The target is an (S)-ureidoglycine aminohydrolase cupin domain-containing protein, possibly just one domain of it: MSDRLIRFDKAAMEPETGAPDKAKVRSGRPTQKTWNFEDDGNGLFAGIWESSAGEWDVEYTEWEFFHILEGVSVLTEEGGEPVKLTAGDSFVIRPGFKGRWRVVEPTKKHYVVKV

The starting binder is a nanobody, numbered sequentially along its chain: QVQLQESGGGLVQAGGSLRLSCAASRSIFGLLSMNWYRQPPGMQRELVATIANSGSTDYADSVKGRFTISRDRARNTVYLQMNSLKPEDTGVYYCNAVTLFGPGSDRRNYWGQGTQVTVSS

This is the structural model for those sequences.
């Protein structure tokens, strides 16, 4: 691979591990892994994210595209209807989104984030 | 996971200079900014300088023109060059990294243990 073509190869990288802020967790004990394969030094990130089951509050100050690889999640904006997320689904979340992310079955996604 | 280690503090006479360093234990994934805070004796911790992942910098009014923040991405290190030091600059200086971690975009904060800076008259 050249410096201009980057493979998302989880085996080549140790993920960052963590969890949502405890104050934002509504249920469960979600734990998360992130493999960030792109960082352009100017707020552009891309990679793979995984989470175990749980529900937490979210507030986006960044732009995000994501594509669900596996699992089941439900994303609910405040004042809006729940949106089910399953393998093959793609979305864009724009800055200002505030709501909840609920992982029903352990969920994996590709993401692109611009801060 | 990521640990921040400050160094370079000490005792210095007013008008002098110090350079603080903050080394990260490994490259900081998802980095949004690196920051220096200080806690003067008996006061709350306050932001002194920030450097965004893009390289853009900003400073507290009280240090503008005297302090310079910089970053060596290859060494995972951020610096604070402090010139024309005043007794009011005395305090514990903390390195802070803000990162993006996962969707729903809570920022994560990593803090060093602090390094003492004492400016004598």
């Amino acid at each position: 691979m050249s410096d201009r073509l980057i493979r998302f190869d989880k085996a080549a990288m140790e993920p960052e591990t963590g969890a949502p802020d405890k104050a934002k967790v509504r249920s469960g004990r979600p734990t998360q892994k992130t493999w960030n394969f792109e960082d352009d030094g100017n707020g552009l990130f891309a990679g793979i994210w995984e989470s175990s089951a749980g529900e937490w509050d979210v507030e986006y100050t960044e732009w995000e595209f994501f594509h669900i690889l596996e699992g089941v999640s439900v994303l609910t904006e405040e004042g809006g209807e729940p949106v089910k997320l399953t393998a093959g689904d793609s979305f864009v979340i724009r800055p200002g989104f505030k709501g909840r992310w609920r992982v029903v079955e352990p969920t994996k996604k590709h993401y692109v984030v611009k801060v | 996971q990521v640990q921040l280690q400050e160094s370079g503090g000490g005792l210095v006479q007013a008008g002098g200079s110090l350079r603080l360093s903050c080394a990260a234990s490994r490259s900081i994934f998802g980095l949004l900014s690196m920051n220096w805070y200080r806690q003067p004796p008996g006061m709350q911790r306050e932001l002194v300088a920030t450097i965004a992942n893009s390289g853009s910098t900003d400073y507290a009014d009280s240090v503008k023109g005297r302090f310079t923040i910089s970053r060596d991405r290859a060494r995972n290190t951020v610096y604070l060059q402090m010139n024309s030091l005043k007794p009011e600059d005395t305090g514990v200086y903390y390195c802070n990294a803000v990162t993006l971690f996962g969707p729903g975009s809570d920022r994560r904060n990593y803090w060093g243990q602090g390094t003492q800076v004492t400016v004598s008259s």

All structures and binding effects here are model predictions, so experiments could show something different.

## Mutant 1: positions 29 and 54

Phe29 to Tyr in CDR1, plus Ser54 to Asn in CDR2: a predicted better binder, which becomes the current lead. Ring 29 stays against target Asn36 and trades Thr34 for Met13, while Asn54 sits more snugly against target Asn42 than serine does. Binder Thr99, Leu100 and Ser105 gain hydrogen bonds, though Arg26 loses its salt bridge to target Glu16. Either change could be responsible.

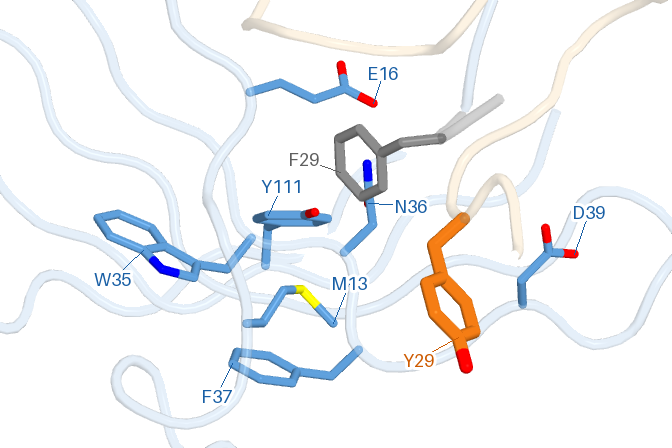
Phe29 to Tyr near Met13 and Asn36, with the old side chain gray, the new one orange and target residues blue. Here and below, any dashes link polar atoms that lie close in one sampled model; the text goes by what most predictions agree on, which may be fewer bonds.

## Mutant 2: position 28

With Ile28 to Leu in CDR1, the binder is predicted to bind about the same, so the lead stays. Isoleucine only grazes target Asp39, and leucine grazes Asp39 and Phe45. Swapping similar hydrophobes at the fringe probably matters little, even though binder Thr99 and Leu100 lose hydrogen bonds.

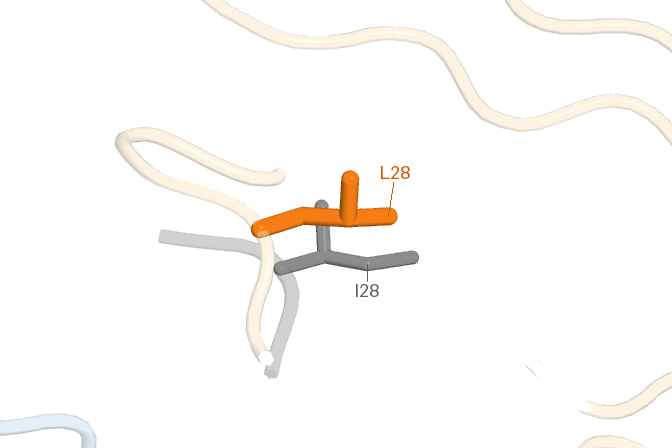
Ile28 to Leu, with the old binder overlaid on the new pose and no target residue close enough to draw.

## Mutant 3: position 32

With Leu32 to Phe applied in CDR1, predicted binding is greatly reduced. The lead's leucine rests against target Phe45 and Val115, whereas the mutant cannot be placed reliably. Phenylalanine is hydrophobic too, so my guess is that its larger, rigid ring doesn't fit.

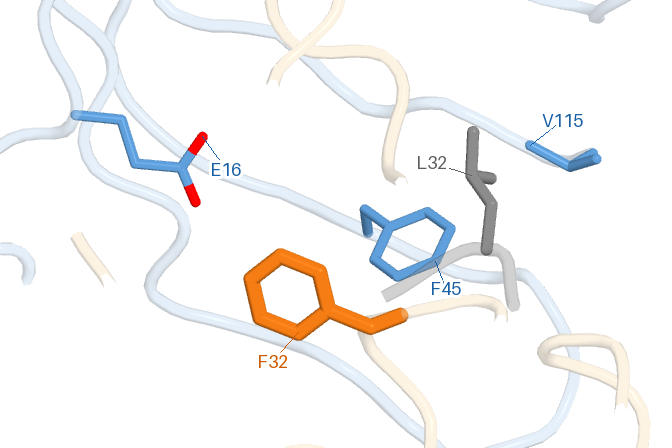
Leu32 to Phe, overlaid on the earlier pose, near target Glu16, Phe45 and Val115.

## Mutant 4: positions 53 and 110

If Asn53 to Asp (CDR2) and Tyr110 to Gly (CDR3) are made, binding is expected to be poorer. In the lead, Asn53 hydrogen-bonds to target Asp39 and touches Gly41, while Tyr110 lies against target Glu16. The mutant's pose is uncertain. Putting a carboxylate beside Asp39 could be repulsive, but removing the tyrosine ring could also hurt.

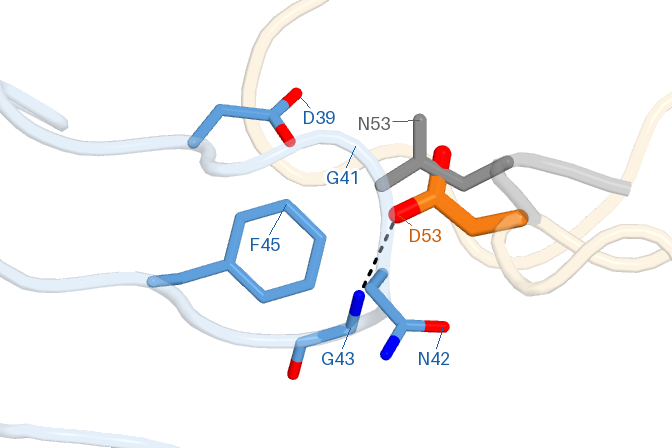
Asn53 to Asp beside target Asp39, Gly41 and Asn42.

## Mutant 5: positions 102 and 106

Gly102 to Arg with Asp106 to Phe, both in CDR3: a worse binder by prediction. Arg102, like the glycine, only brushes the target. Phe106 improves on aspartate's faint contact with target Ala19 and Pro20, and binder Arg26 regains its salt bridge. However, binder Thr99 and Leu100 lose their hydrogen bonds and Phe101 leaves target Thr34, so the added bulk may unsettle the loop.

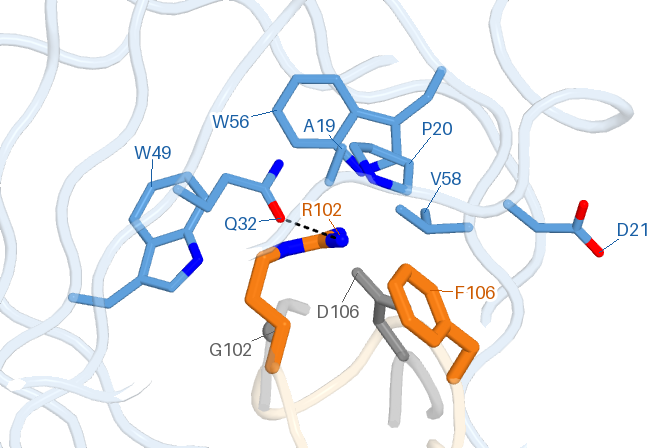
Gly102 to Arg and Asp106 to Phe, with target Ala19, Pro20, Gln32 and Trp49.

## Mutant 6: positions 101 and 102

With Phe101 to Ala and Gly102 to Asn in CDR3, modelled binding is about the same, and the lead is kept. That is surprising, because Phe101 covers target Glu16 to Gly18 and Gln32 to Thr34, while alanine holds no lasting contact. Asn102 now leans on target Trp49, and binder Tyr29 and Leu100 find extra contacts, which may compensate.

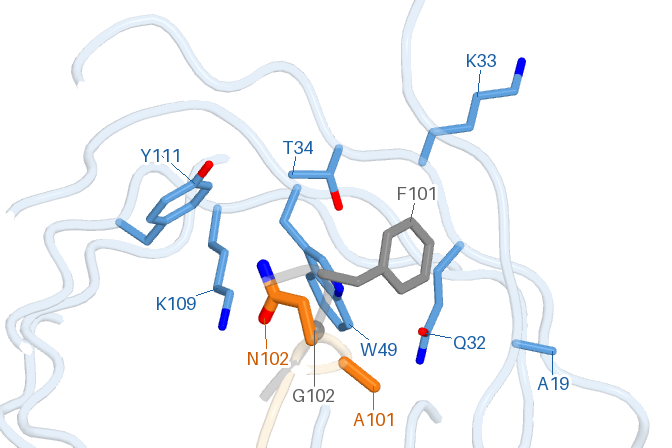
Phe101 to Ala and Gly102 to Asn, near target Gln32, Thr34 and Trp49.

## Mutant 7: positions 26 and 102

With Arg26 to Thr (CDR1) and Gly102 to Ser (CDR3) applied, binding is predicted to drop. Arginine's light touch on target Met13 and Glu14 disappears, while Ser102 adds a hydrogen bond to target Gln32. Binder Tyr29 gains packing, but Leu32 leaves target Phe45, and Asn53 and Thr99 lose hydrogen bonds. The new bond apparently doesn't cover those losses.

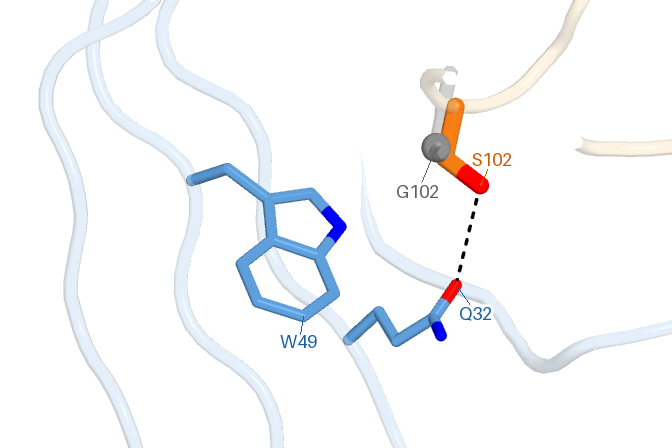
Gly102 to Ser with target Gln32 and Trp49.

## Mutant 8: position 104

If Gly104 to Arg is made in CDR3, predicted binding is much poorer. The glycine skims target Lys24 and the loop from Val58 to Glu62, and with arginine there is no trustworthy pose. Nearby glutamates might seem to invite a positive charge, but the binder's loop probably needs glycine's small size or backbone freedom.

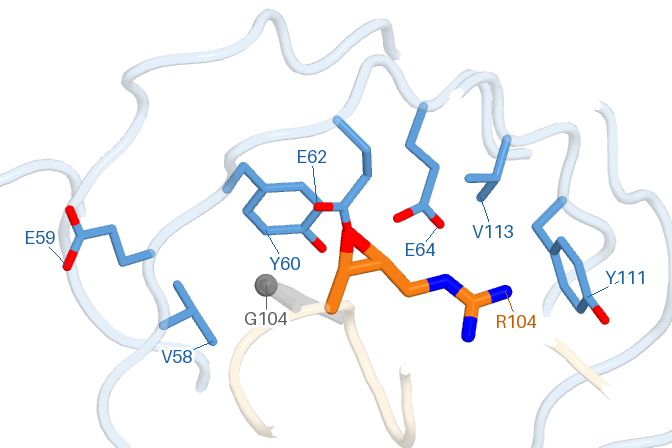
Gly104 to Arg near target Val58, Glu59, Tyr60 and Glu62.

## Mutant 9: positions 26 and 105

Arg26 to Trp (CDR1) with Ser105 to Ala (CDR3): a predicted weaker binder. Trp26 finds no stable partner where arginine had slight contact. Ser105 hydrogen-bonds to the target's Glu59 backbone and to Thr61 and Glu62, whereas alanine merely grazes Gln32 and Trp56. Losing the hydroxyl is the likelier cause, though this pair doesn't isolate it.

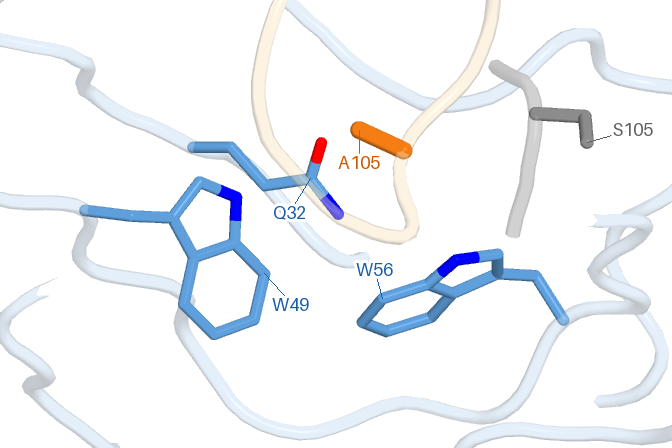
Ser105 to Ala, with the old binder overlaid on the new pose, near target Gln32, Trp49 and Trp56.

## Mutant 10: positions 100 and 101

With Leu100 to Asn and Phe101 to Met in CDR3, the design is expected to bind far worse. Leu100 normally contacts target Phe45 and Val113, with a backbone hydrogen bond to Asn36, and Phe101 spans neighboring target strands. No convincing pose remains. Since mutant 6 tolerates losing the ring, I suspect the polar asparagine facing a hydrophobic patch, but both changes may contribute.

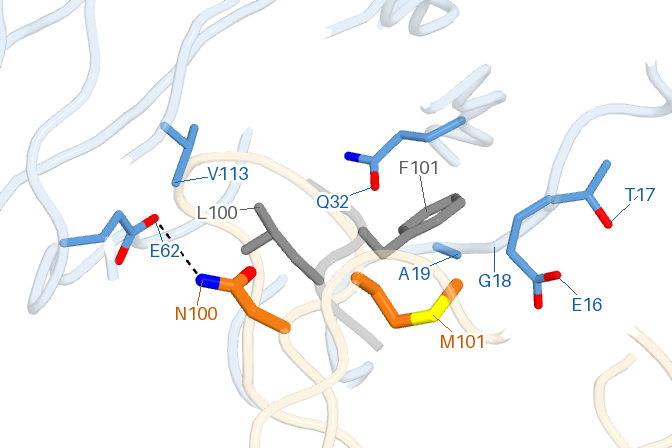
Leu100 to Asn and Phe101 to Met, with target Glu16, Thr17, Gln32 and Val113.

## Mutant 11: position 104

With Gly104 to Leu applied, computed binding is reduced. Leucine goes beyond glycine's light contacts, lying against target Glu62 and bonding to it through the backbone. Meanwhile binder Thr99, Leu100 and Phe101 lose hydrogen bonds to target Glu16, Asn36 and Thr34. A side chain here seems to displace the rest of CDR3.

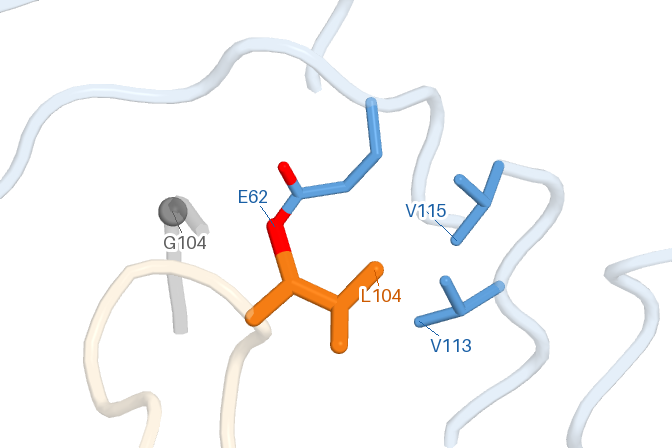
Gly104 to Leu, with the old binder overlaid on the new pose, near target Glu62, Val113 and Val115.

## Mutant 12: positions 30 and 103

If Gly30 to Arg (CDR1) and Pro103 to Thr (CDR3) are made, binding is predicted to improve, and this becomes the current lead. Arg30 gives up glycine's backbone bond to target Asp39 and lies against Asn36 and Phe45. Thr103 keeps proline's contacts with target Trp49 and Trp101 while adding hydrogen bonds to Tyr60, Glu64 and Lys109.

Threonine offers both a methyl and a hydroxyl, which plausibly suits this partly aromatic, partly polar site. Binder Gly104 and Ser105 also engage target Tyr60. This comparison can't divide the credit between the changes.

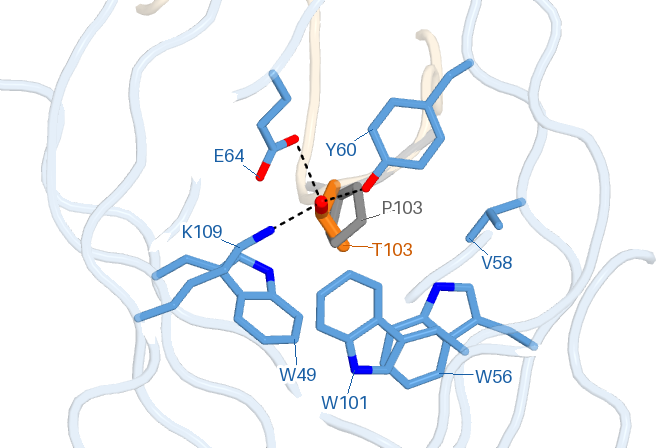
Pro103 to Thr among target Trp49, Tyr60, Glu64, Trp101 and Lys109.

## Mutant 13: positions 104 and 110

Gly104 to Ser with Tyr110 to Glu, both in CDR3: weaker predicted binding. Serine touches target Tyr60 but lacks glycine's backbone bonds to Glu59 and Tyr60, and binder Thr103 loses bonds to target Tyr60 and Glu64. Glu110 drops tyrosine's faint contact with target Glu16. Even serine may be too much at 104, although the added negative charge is another suspect.

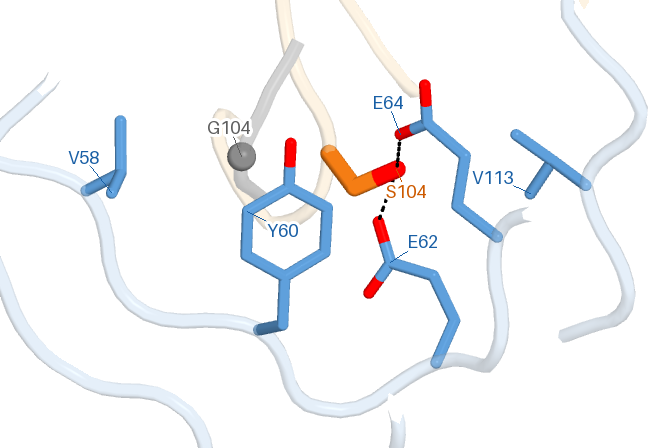
Gly104 to Ser near target Val58, Tyr60 and Glu62.

## Mutant 14: position 105

With Ser105 to Thr alone, the binder is predicted to bind worse. Threonine keeps the contact with target Tyr60 but loses serine's hydrogen bonds to Glu59, Thr61 and Glu62. A hydroxyl alone apparently isn't enough, and the extra methyl may prevent it from lining up with that loop.

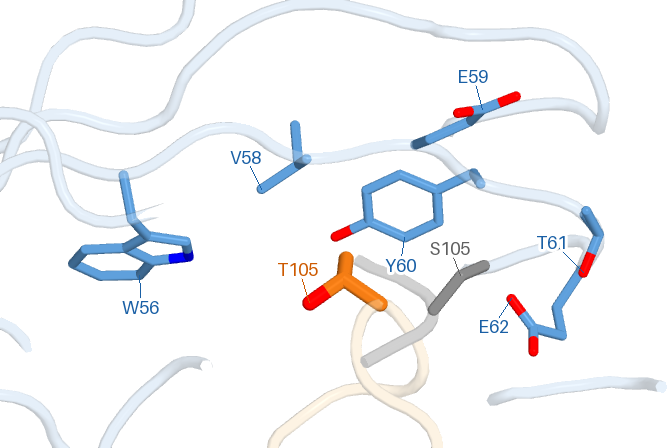
Ser105 to Thr beside target Glu59, Tyr60, Thr61 and Glu62.

## Mutant 15: positions 104 and 105

With Gly104 to Tyr and Ser105 to Asp applied, predicted binding declines. Tyr104 hydrogen-bonds to target Gln32 and contacts Trp56, Val58 and Tyr60, but glycine's backbone bonds to Glu59 and Tyr60 go. Asp105 retains only a backbone bond to target Glu62 from serine's network, and brings negative charge to an acidic loop. Binder Thr103 also leaves target Trp49 and Trp101, so the new packing probably costs more than it returns.

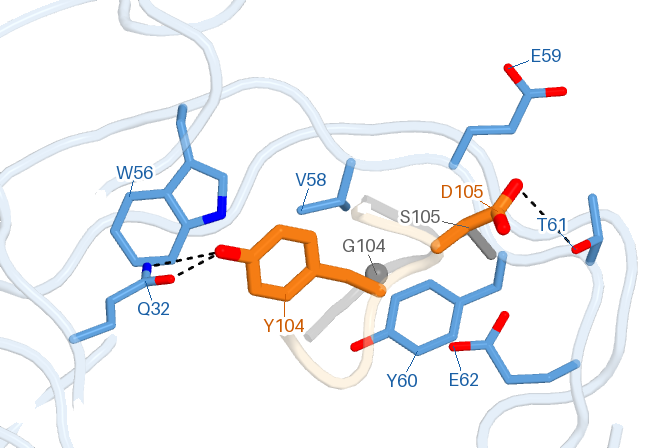
Gly104 to Tyr and Ser105 to Asp, with target Gln32, Trp56, Tyr60 and Glu62.

## Mutant 16: position 53

If Asn53 to Tyr is made in CDR2, binding is expected to be better, and the mutant takes over as the current lead. Asparagine's bond to target Asp39 and contact with Gly41 give way to a ring lying across Asn42, Gly43 and Val115. Broad packing seems to be worth more here than that polar link. Binder Gln1 also engages target Pro15 to Thr17, although Thr103 loses its bond to target Glu64.

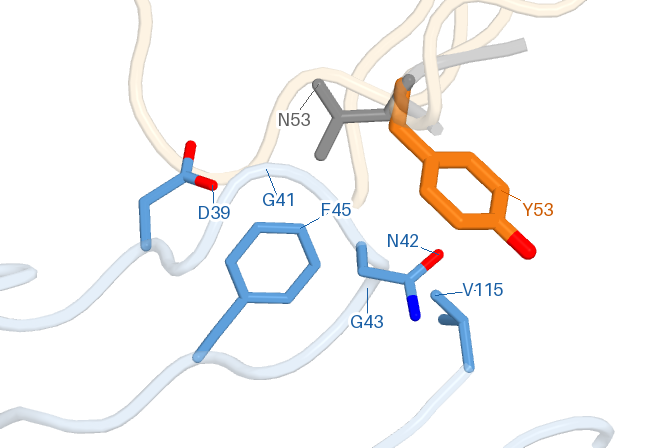
Asn53 to Tyr with target Asp39, Asn42, Gly43 and Val115.

## Mutant 17: positions 101 and 104

Phe101 to Asn with Gly104 to Ile: a much worse binder in the predictions. Phenylalanine covers target Glu16 through Ala19, while asparagine just brushes Ala19. Ile104 reaches target Trp56 and Val58 but loses glycine's backbone bond to Tyr60, and binder Gln1 loses its hold. The result fits the other replacements of Gly104, though the missing ring may add to it.

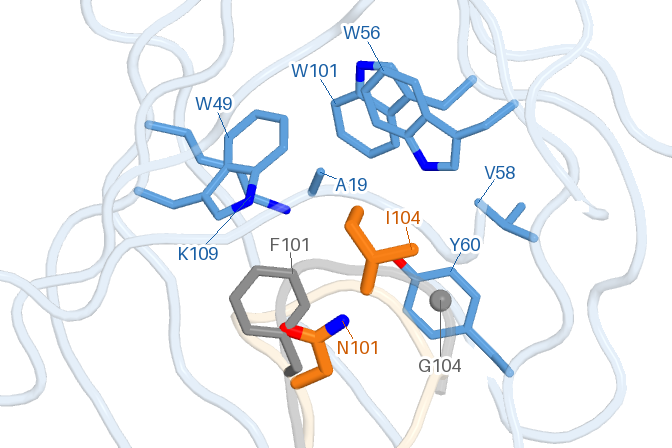
Phe101 to Asn and Gly104 to Ile, near target Ala19, Trp56, Val58 and Tyr60.

## Mutant 18: position 30

With Arg30 to Gly, restoring the starting residue, the binder is predicted to bind far worse. Arginine's contacts with target Asn36, Phe45 and Tyr111 give way to a backbone bond to Asp39. Binder Tyr29 also lets go of target Glu14 to Glu16, despite gains at binder Arg26, Leu32 and Leu100. This isolates Arg30 as important in the current lead, probably through packing of its long side chain, since it forms no salt bridge.

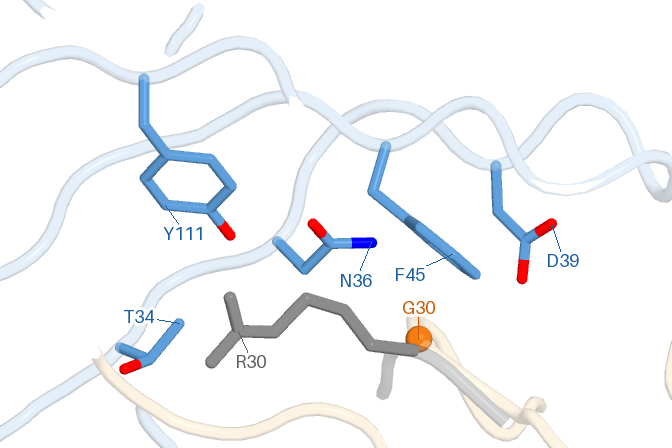
Arg30 to Gly near target Asn36, Asp39, Phe45 and Tyr111.

## Mutant 19: positions 53 and 54

With Tyr53 to Met and Asn54 to Tyr applied in CDR2, modelled binding is sharply reduced. Methionine keeps target Gly43 and Val115 but loses Asn42. Tyr54 engages more than asparagine does, contacting target Asn42 and bonding to the Asn42 and Val115 backbones. Binder Gln1, Tyr29 and Thr103 shed contacts, hinting at a shifted fit, but the local contacts don't explain so large a drop.

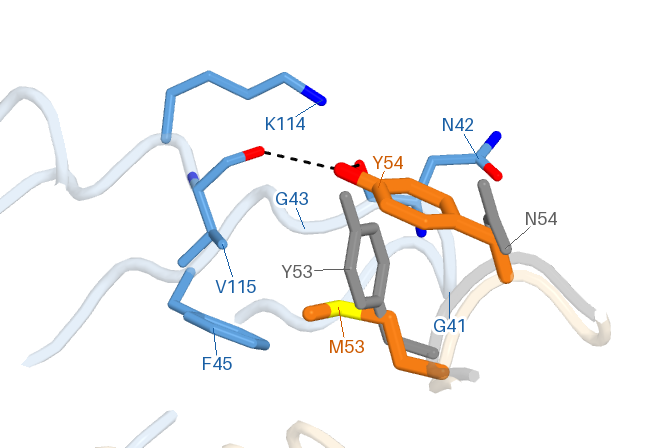
Tyr53 to Met and Asn54 to Tyr, with target Asn42, Gly43 and Val115.

## The resulting design

The best design is mutant 16, carrying Phe29 to Tyr, Gly30 to Arg, Asn53 to Tyr, Ser54 to Asn and Pro103 to Thr. Its modelled interface is confident, and it is predicted to bind far better than the start.

Its sequence is: QVQLQESGGGLVQAGGSLRLSCAASRSIYRLLSMNWYRQPPGMQRELVATIAYNGSTDYADSVKGRFTISRDRARNTVYLQMNSLKPEDTGVYYCNAVTLFGTGSDRRNYWGQGTQVTVSS

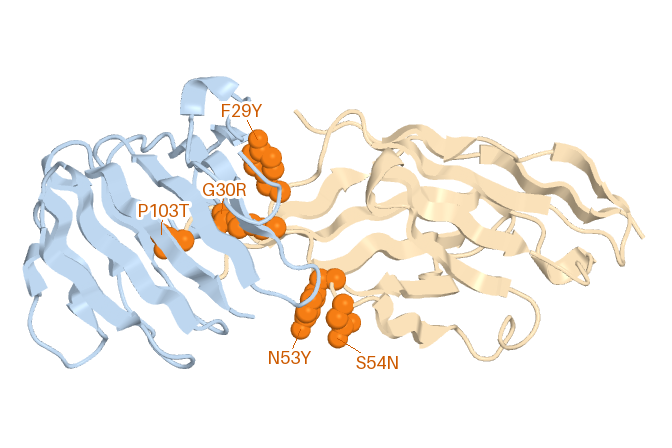
The final complex, with the target pale blue, the binder pale orange and the changed side chains as orange spheres.

## What this target wants

In CDR1 and CDR2, the predictions favor broad packing: a long arginine at 30 against target Asn36, Phe45 and Tyr111, and tyrosine at 53 over target Asn42, Gly43 and Val115. These have the clearest individual support. Leucine is preferred to phenylalanine at 32. Tyr29, beside target Glu14 to Glu16, and Asn54 are supported only as a pair.

In CDR3, they favor small residues that can hydrogen-bond closely. Thr103 sits among the target's tryptophans and reaches Tyr60 and Lys109, though its benefit is never isolated. Gly104 and Ser105 hold the target's Glu59 to Glu62 loop. Leu100 is worth keeping hydrophobic, while Phe101 covers plenty of surface but can be spared in at least one combination.

The predictions argue against any side chain at 104, even an extra methyl at 105, and added negative charge near the target's acidic residues, although the charge evidence comes only from paired changes. Above all, avoid bulk that gains a local contact while pulling neighboring residues off the target.